Client: My target is the large ribosomal subunit protein uL23 from Micrococcus luteus: MSGSINKDPRDVIIAPVVSEKSYGLIDEGKYTFLVDPRSNKSEIKQAVERIFNVDVASVNTLNRSGKRRRTRFGWGQRKSTKRAIVTLKDGTIDIFGGPLA

My starting minibinder is: HELVFYFRFPRPTERALDIVLDFIRRRARGARRPRMRAEIERLGDGEWELEVRIRWIDADGRPRRMRGIINFARADRAEVRDFARALRRRVEQ

Predicted starting complex, target first:
């Protein structure tokens, strides 16, 4: 356990990521989040379970360095991001603020 | 406590608008006096980012807000502007 900061679960899970693909995966019990780049799978699992009161079956993470982009000052690099696809054992996460979790 | 939502779409389509709007309406259920501000940023190579900030009064009379970051992989300025305008109209009606 290193690189971790004393963060509450809401500092680990930054925001849901919504795309046509991730929106469709919700029916399969899979949810995509933007997460703290320094977090590991265990921290992400615990954070999701605590925030949403669910049981997580697995966490898959994707680390992406920022893409190089043409800018007015030449080529620059976008901020790195980390995404996590969280699969639940059962139940649902209410990412819309709507019905049941 | 400002919740930020990240949306990613290939293009600013009606389907994308429906998804974003559905998300906002479920998040801000029962909103009174909703207002939206939008900022558009070109990221290059046809990629655009639309930041929306939405403020409303909830059922208890308390001010609430949310922030959305919407990425379009391929668009032009007019398409993103039209998307933002359509979204704002539906949010603020």
């Amino acid at each position: 356990m290193s690189g971790s900061i004393n963060k509450d679960p809401r500092d680990v899970i930054i925001a849901p990521v919504v795309s046509e693909k991730s929106y469709g995966l919700i029916d399969e019990g899979k949810y995509t989040f933007l997460v703290d780049p320094r977090s590991n799978k265990s921290e992400i699992k615990q954070a999701v379970e605590r925030i949403f009161n669910v049981d997580v079956a697995s966490v898959n993470t994707l680390n992406r360095s920022g893409k190089r982009r043409r800018t007015r000052f030449g080529w620059g690099q976008r901020k790195s991001t980390k995404r996590a696809i969280v699969t639940l054992k059962d139940g649902t996460i209410d990412i819309f603020g709507g019905p049941l979790a | 406590h400002e919740l930020v939502f990240y949306f990613r779409f290939p293009r600013p389509t009606e389907r994308a608008l429906d998804i974003v709007l559905d998300f906002i309406r479920r998040r801000a259920r029962g909103a009174r006096r909703p207002r939206m501000r939008a900022e558009i940023e070109r990221l290059g190579d046809g990629e655009w980012e639309l930041e929306v900030r939405i403020r409303w009064i909830d059922a208890d009379g308390r001010p609430r807000r949310m922030r959305g970051i919407i990425n379009f992989a391929r668009a032009d300025r007019a398409e993103v502007r039209d998307f933002a305008r359509a979204l704002r109209r539906r949010v603020e009606q």

How does it sit on the target?

Consultant: It has no reliably predicted position there. Every structure we discuss, and every gain, loss or lack of change, is a computational estimate rather than a measurement.

Client: What does Phe23Tyr do, in the binder's first helix?

Consultant: It is expected to hurt, so the start remains the incumbent, our best design so far. Tyrosine adds a hydroxyl to the ring, but neither design docks clearly enough for contacts to explain the loss.

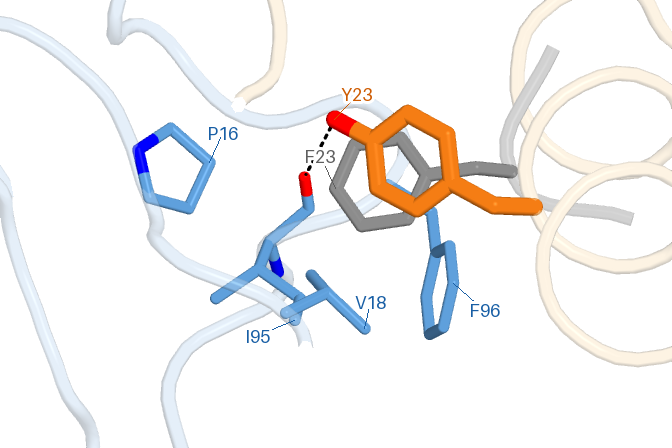
Phe23Tyr, with the old side chain gray, the new one orange, and target Pro16, Val18, Ile95 and Phe96 blue. These views use one predicted model apiece and draw its polar contacts as dashes; the discussion ignores those that don't recur across predictions.

Client: And Phe23Val?

Consultant: This variant comes out far ahead in the prediction and becomes the incumbent. The binder now takes a definite position, with its Val23 against target Val18 and Phe96. A compact hydrophobic side chain probably fits this greasy patch where an aromatic ring is too bulky.

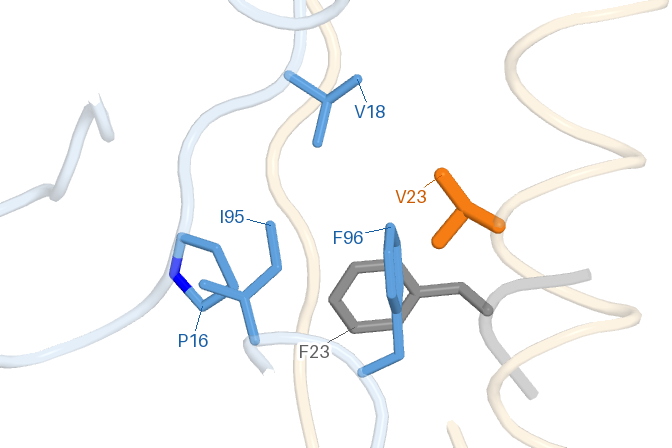
Phe23Val beside target Pro16, Val18, Ile95 and Phe96.

Client: What about Arg26Glu with Arg27Asn, further along that helix?

Consultant: The pair is predicted to impair binding. Position 26 keeps its contact with target Phe96, and Asn27 rests on that ring, which Arg27 only grazes. The binder shifts, gaining salt bridges to target Arg72 but losing one to target Lys67, along with packing on target Val17. Neither substitution can be blamed separately.

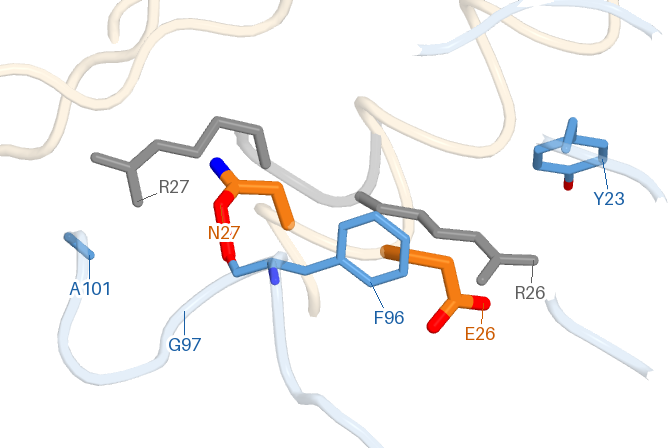
Arg26Glu and Arg27Asn with target Tyr23, Phe96, Gly97 and Ala101.

Client: How does Glu41Asn fare, in the second strand?

Consultant: Predicted binding is about the same, and the incumbent stays. Neither side chain touches the target consistently, which may explain the indifference, although binder Arg15 loses contact with target Glu20.

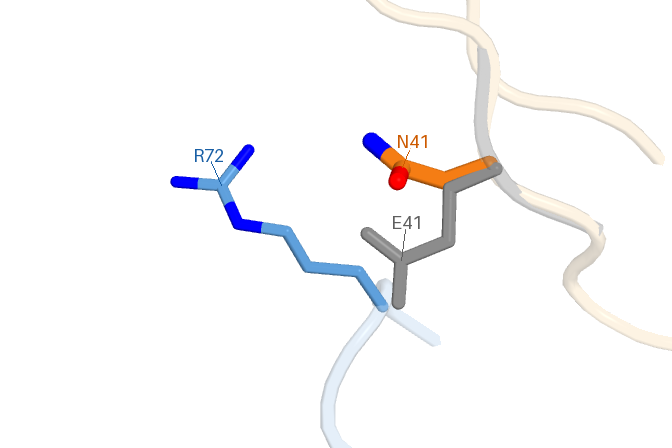
Glu41Asn near target Arg72, with the old binder laid onto the new pose.

Client: Suppose Leu3Glu, in a loop, joins Ile19Glu in the first helix?

Consultant: That is predicted to destabilize the complex severely. In the incumbent, Leu3 lies against target Ala101, and Ile19 against target Glu20 and Tyr23. With both charged, the binder has no dependable placement. Lost hydrophobic packing and repulsion from target Glu20 are plausible causes.

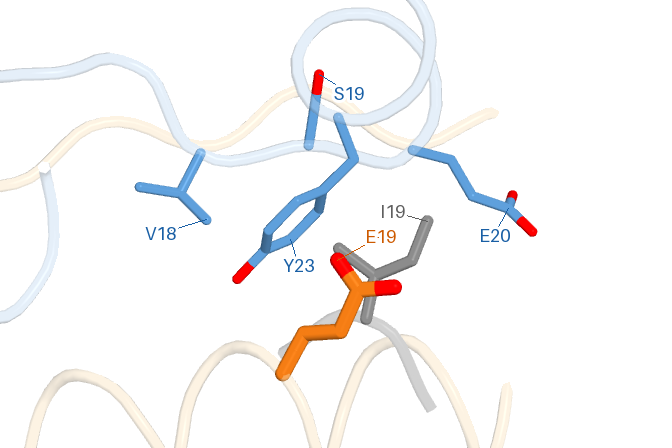
Ile19Glu with target Val18, Ser19, Glu20 and Tyr23.

Client: What of Val4Arg in the first strand, with Arg26Trp?

Consultant: The variant comes out behind in the prediction. Position 4 only brushes target Ala15 and Pro16 either way. Trp26 keeps the contact with target Phe96 and adds a hydrogen bond to target Asp94. However, binder Leu3 leaves target Ala101 and binder Glu47 loses its salt bridge to target Lys67, which may outweigh that gain.

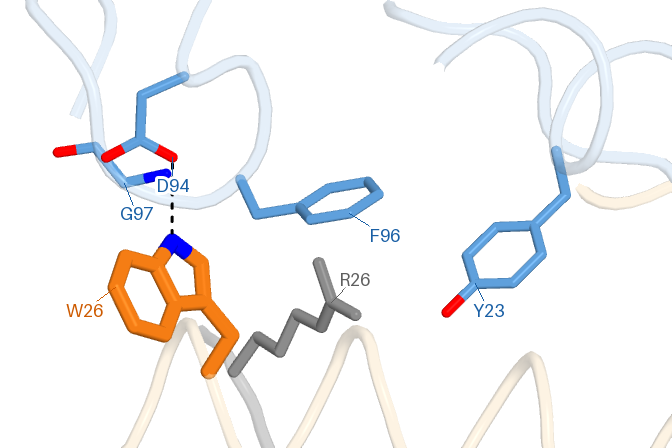
Arg26Trp with target Tyr23, Asp94, Phe96 and Gly97.

Client: And Tyr6Leu with Phe7Val, both in the first strand?

Consultant: They are expected to hurt badly. The incumbent's Tyr6 covers target Ala15, Val17 and Leu34, while its backbone hydrogen-bonds to target Pro16 and Val18, pairing strand with strand. Binder Phe7 also leans on Val18. The variant has no clear docking position, suggesting that one or both rings support that pairing.

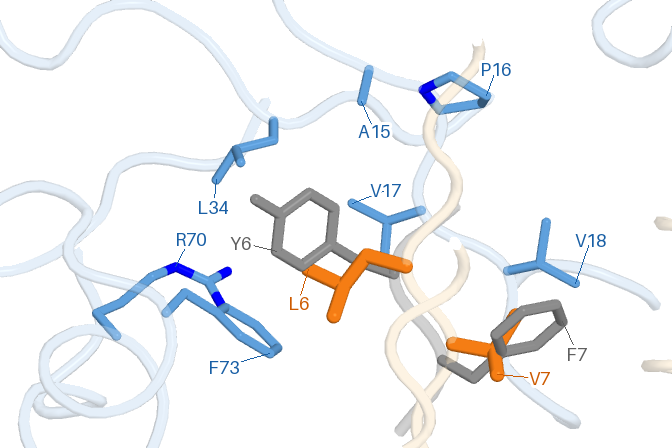
Tyr6Leu and Phe7Val with target residues including Ala15, Pro16, Val17, Val18 and Leu34.

Client: What does Phe7Asn do alone?

Consultant: It is predicted to diminish binding sharply. Phenylalanine's contact with target Val18 gives way to an uncertain placement of the whole binder. A small polar amide is presumably a poor partner for that hydrophobic side chain.

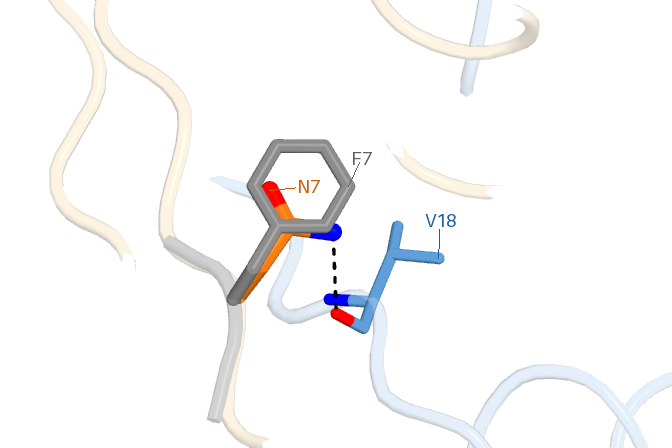
Phe7Asn beside target Val18.

Client: How about Leu3Pro with Arg8Asp, in the loop and first strand?

Consultant: Together they are predicted to stabilize the complex, and both carry forward. Pro3 retains the contact with target Ala101. Position 8 keeps its backbone hydrogen bond to target Val18, but where arginine puts a positive charge beside target Arg83, aspartate forms a salt bridge. Binder Arg27 also settles against Ala101. Turning repulsion into attraction is a plausible explanation, though neither substitution is tested alone.

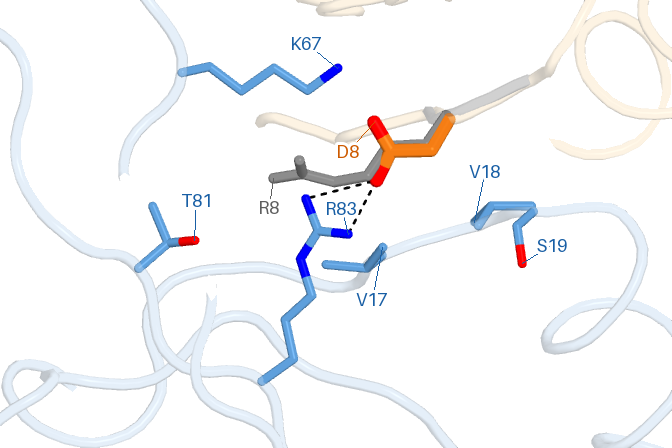
Arg8Asp with target residues including Val18, Lys67 and Arg83.

Client: What happens with Arg27Thr?

Consultant: It is predicted to improve binding and joins the incumbent. Arginine hydrogen-bonds to the backbone of target Phe96 and Ala101, whereas threonine hardly reaches Phe96. The contacts do not explain this gain.

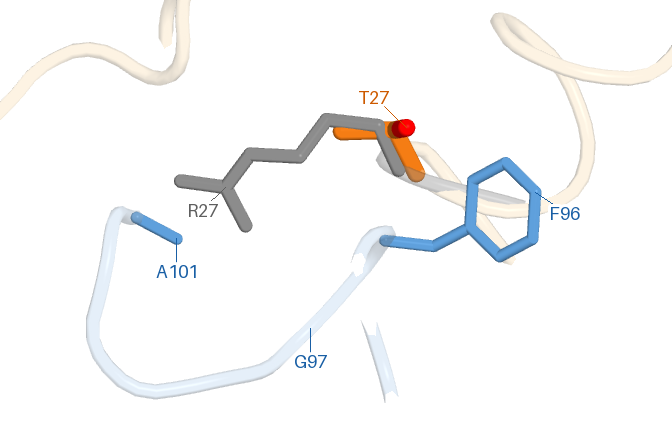
Arg27Thr with target Phe96, Gly97 and Ala101.

Client: And Val23Trp, together with Leu43Tyr in the second strand?

Consultant: This variant falls far behind in the prediction. Trp23 reaches target Pro16 and Ile95 as well as Val18 and Phe96. Tyr43 keeps leucine's contact with target Arg78, adds a hydrogen bond to it and touches target Arg69. More contact need not mean a better fit: tryptophan may crowd the patch, as the other aromatics at binder position 23 seem to.

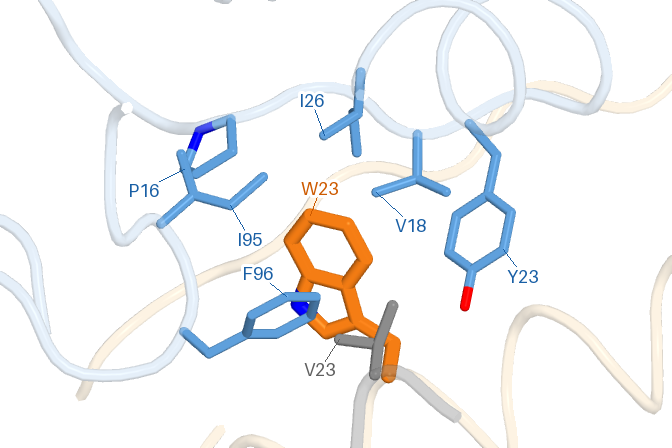
Val23Trp with target residues including Pro16, Val18, Ile95 and Phe96.

Client: What about Val23Ala with Leu43Arg?

Consultant: These are predicted to impair binding greatly. Ala23 still touches target Phe96 but no longer Val18, and Arg43 brings a like charge close to target Arg78. Binder Asp8 also loses a salt bridge to target Arg64. An underfilled patch, repulsion or both could be responsible.

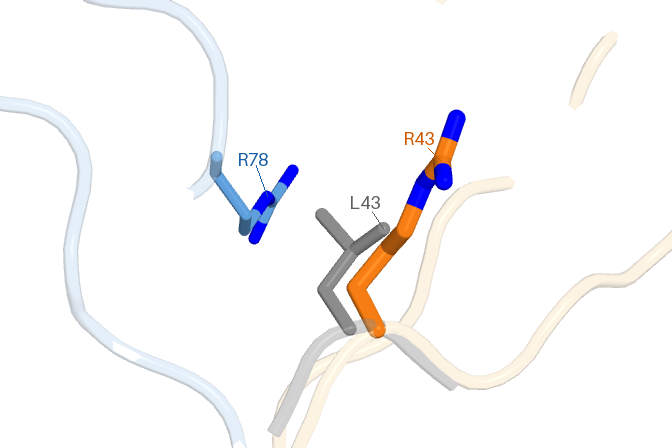
Leu43Arg beside target Arg78.

Client: How does Thr27Phe compare?

Consultant: It is expected to hurt. Like threonine, the ring only skims target Phe96, so it adds bulk without evident packing. The contacts offer no clear cause for the decline.

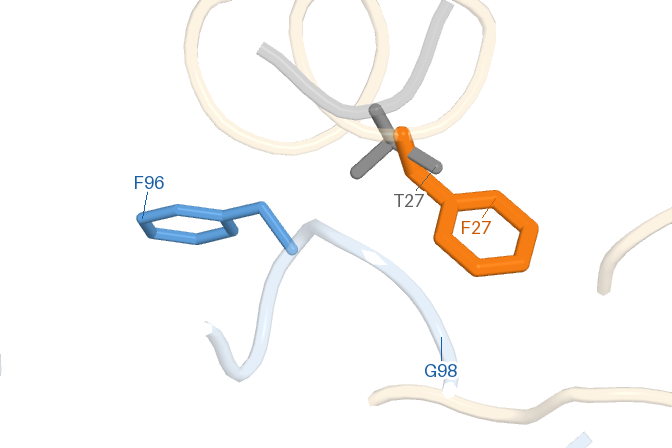
Thr27Phe with target Phe96 and Gly98.

Client: And Thr27Met with Leu43Trp?

Consultant: The prediction is roughly level, so neither is kept. Met27 makes fuller contact with target Phe96 and reaches Ala101, while Trp43 rests on target Arg78 as leucine does. Binder Glu49 gains a salt bridge to Arg78 as binder Glu47 loses its own to target Lys67, so the changes may cancel.

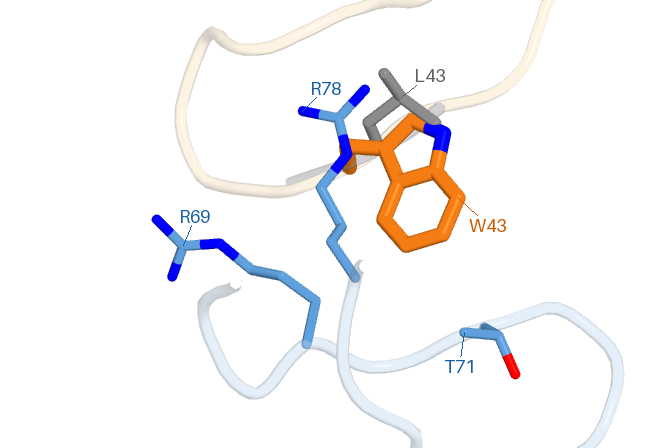
Leu43Trp with target Arg69, Thr71 and Arg78.

Client: What does Phe7Ile do?

Consultant: It is predicted to destabilize the complex markedly. Isoleucine still meets target Val18, but its neighbors lose contacts: binder Tyr6 with target Val17, binder Asp8 with target Arg64, and binder Phe9 with target Ser19. Hydrophobicity alone seems insufficient, and the ring may help seat the whole strand.

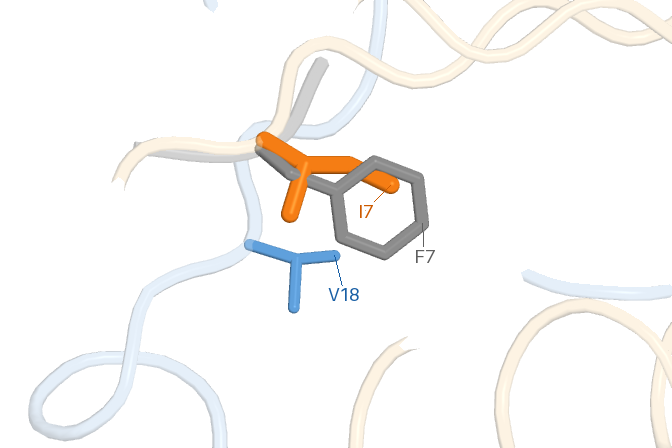
Phe7Ile beside target Val18.

Client: What about Pro3Val with Leu43Ala?

Consultant: They are expected to make little difference, and the incumbent stands. Val3 touches target Ala101 as proline does. Ala43 gives up target Arg78 and merely grazes target Arg68 and Arg69, while binder Asp8 loses its bridge to target Arg64. This suggests that neither that bridge nor a large residue at position 43 is essential.

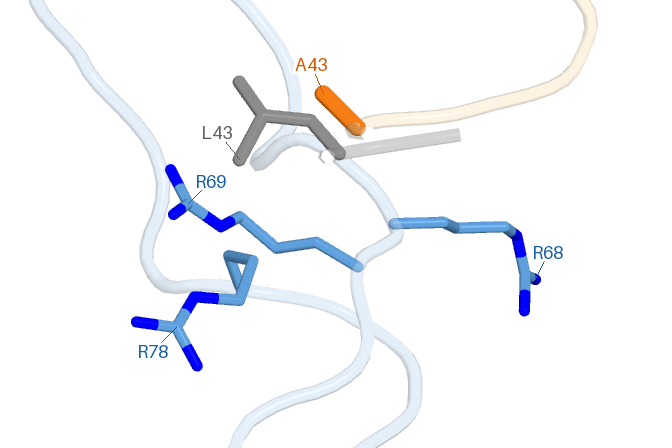
Leu43Ala with target Arg68, Arg69 and Arg78.

Client: And Asp22Pro, in the first helix?

Consultant: It is predicted to diminish binding steeply. Aspartate lies against target Tyr23 and hydrogen-bonds to it, while proline makes no lasting contact. Binder Phe5 also loses target Ile95, and binder Asp8 loses target Arg64. Proline lacks a backbone amide hydrogen, so it may distort the helix too.

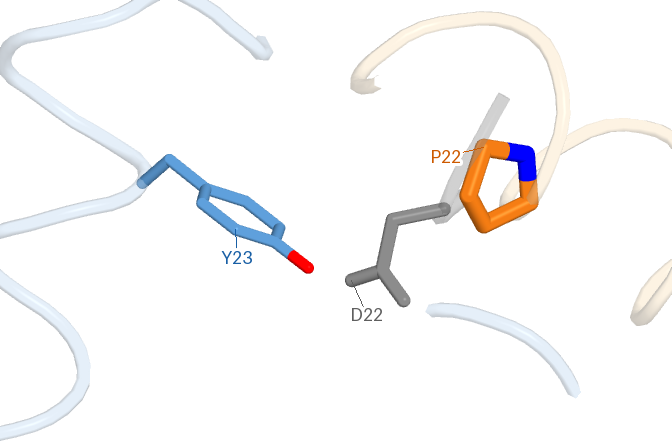
Asp22Pro beside target Tyr23.

Client: Which design is best overall?

Consultant: The one carrying Leu3Pro, Arg8Asp, Phe23Val and Arg27Thr comes out far ahead of the start, with a confidently predicted interface: HEPVFYFDFPRPTERALDIVLDVIRRTARGARRPRMRAEIERLGDGEWELEVRIRWIDADGRPRRMRGIINFARADRAEVRDFARALRRRVEQ

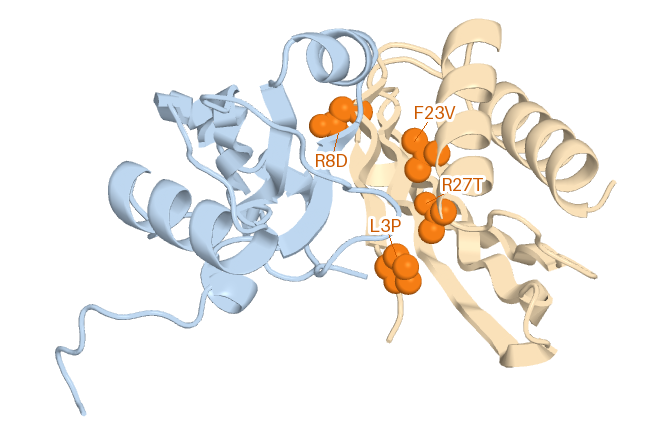
The final complex, with the target pale blue, the binder pale orange, and side chains that differ from the start as orange spheres.

Client: So what does this target want from a binder?

Consultant: The predictions favor a binder strand that pairs with the backbone of target Pro16 and Val18, with aromatic Phe5, Tyr6, Phe7 and Phe9 covering the nearby surface. The evidence for a ring is clearest at position 7. An acidic residue at position 8 appears to suit target Arg83.

On the binder's helix, they favor a compact valine at 23 against target Val18 and Phe96, with hydrophobic Ile19 and hydrogen-bonding Asp22 against target Tyr23. Binder Arg26 is worth keeping, and threonine is preferred to arginine or phenylalanine at 27. Binder positions 3 and 43 look more tolerant.

They argue against aromatics at binder position 23, smaller replacements for Phe7, and proline at 22. Paired substitutions also caution, less directly, against alanine at 23 and like charges beside target Glu20, Arg78 or Arg83.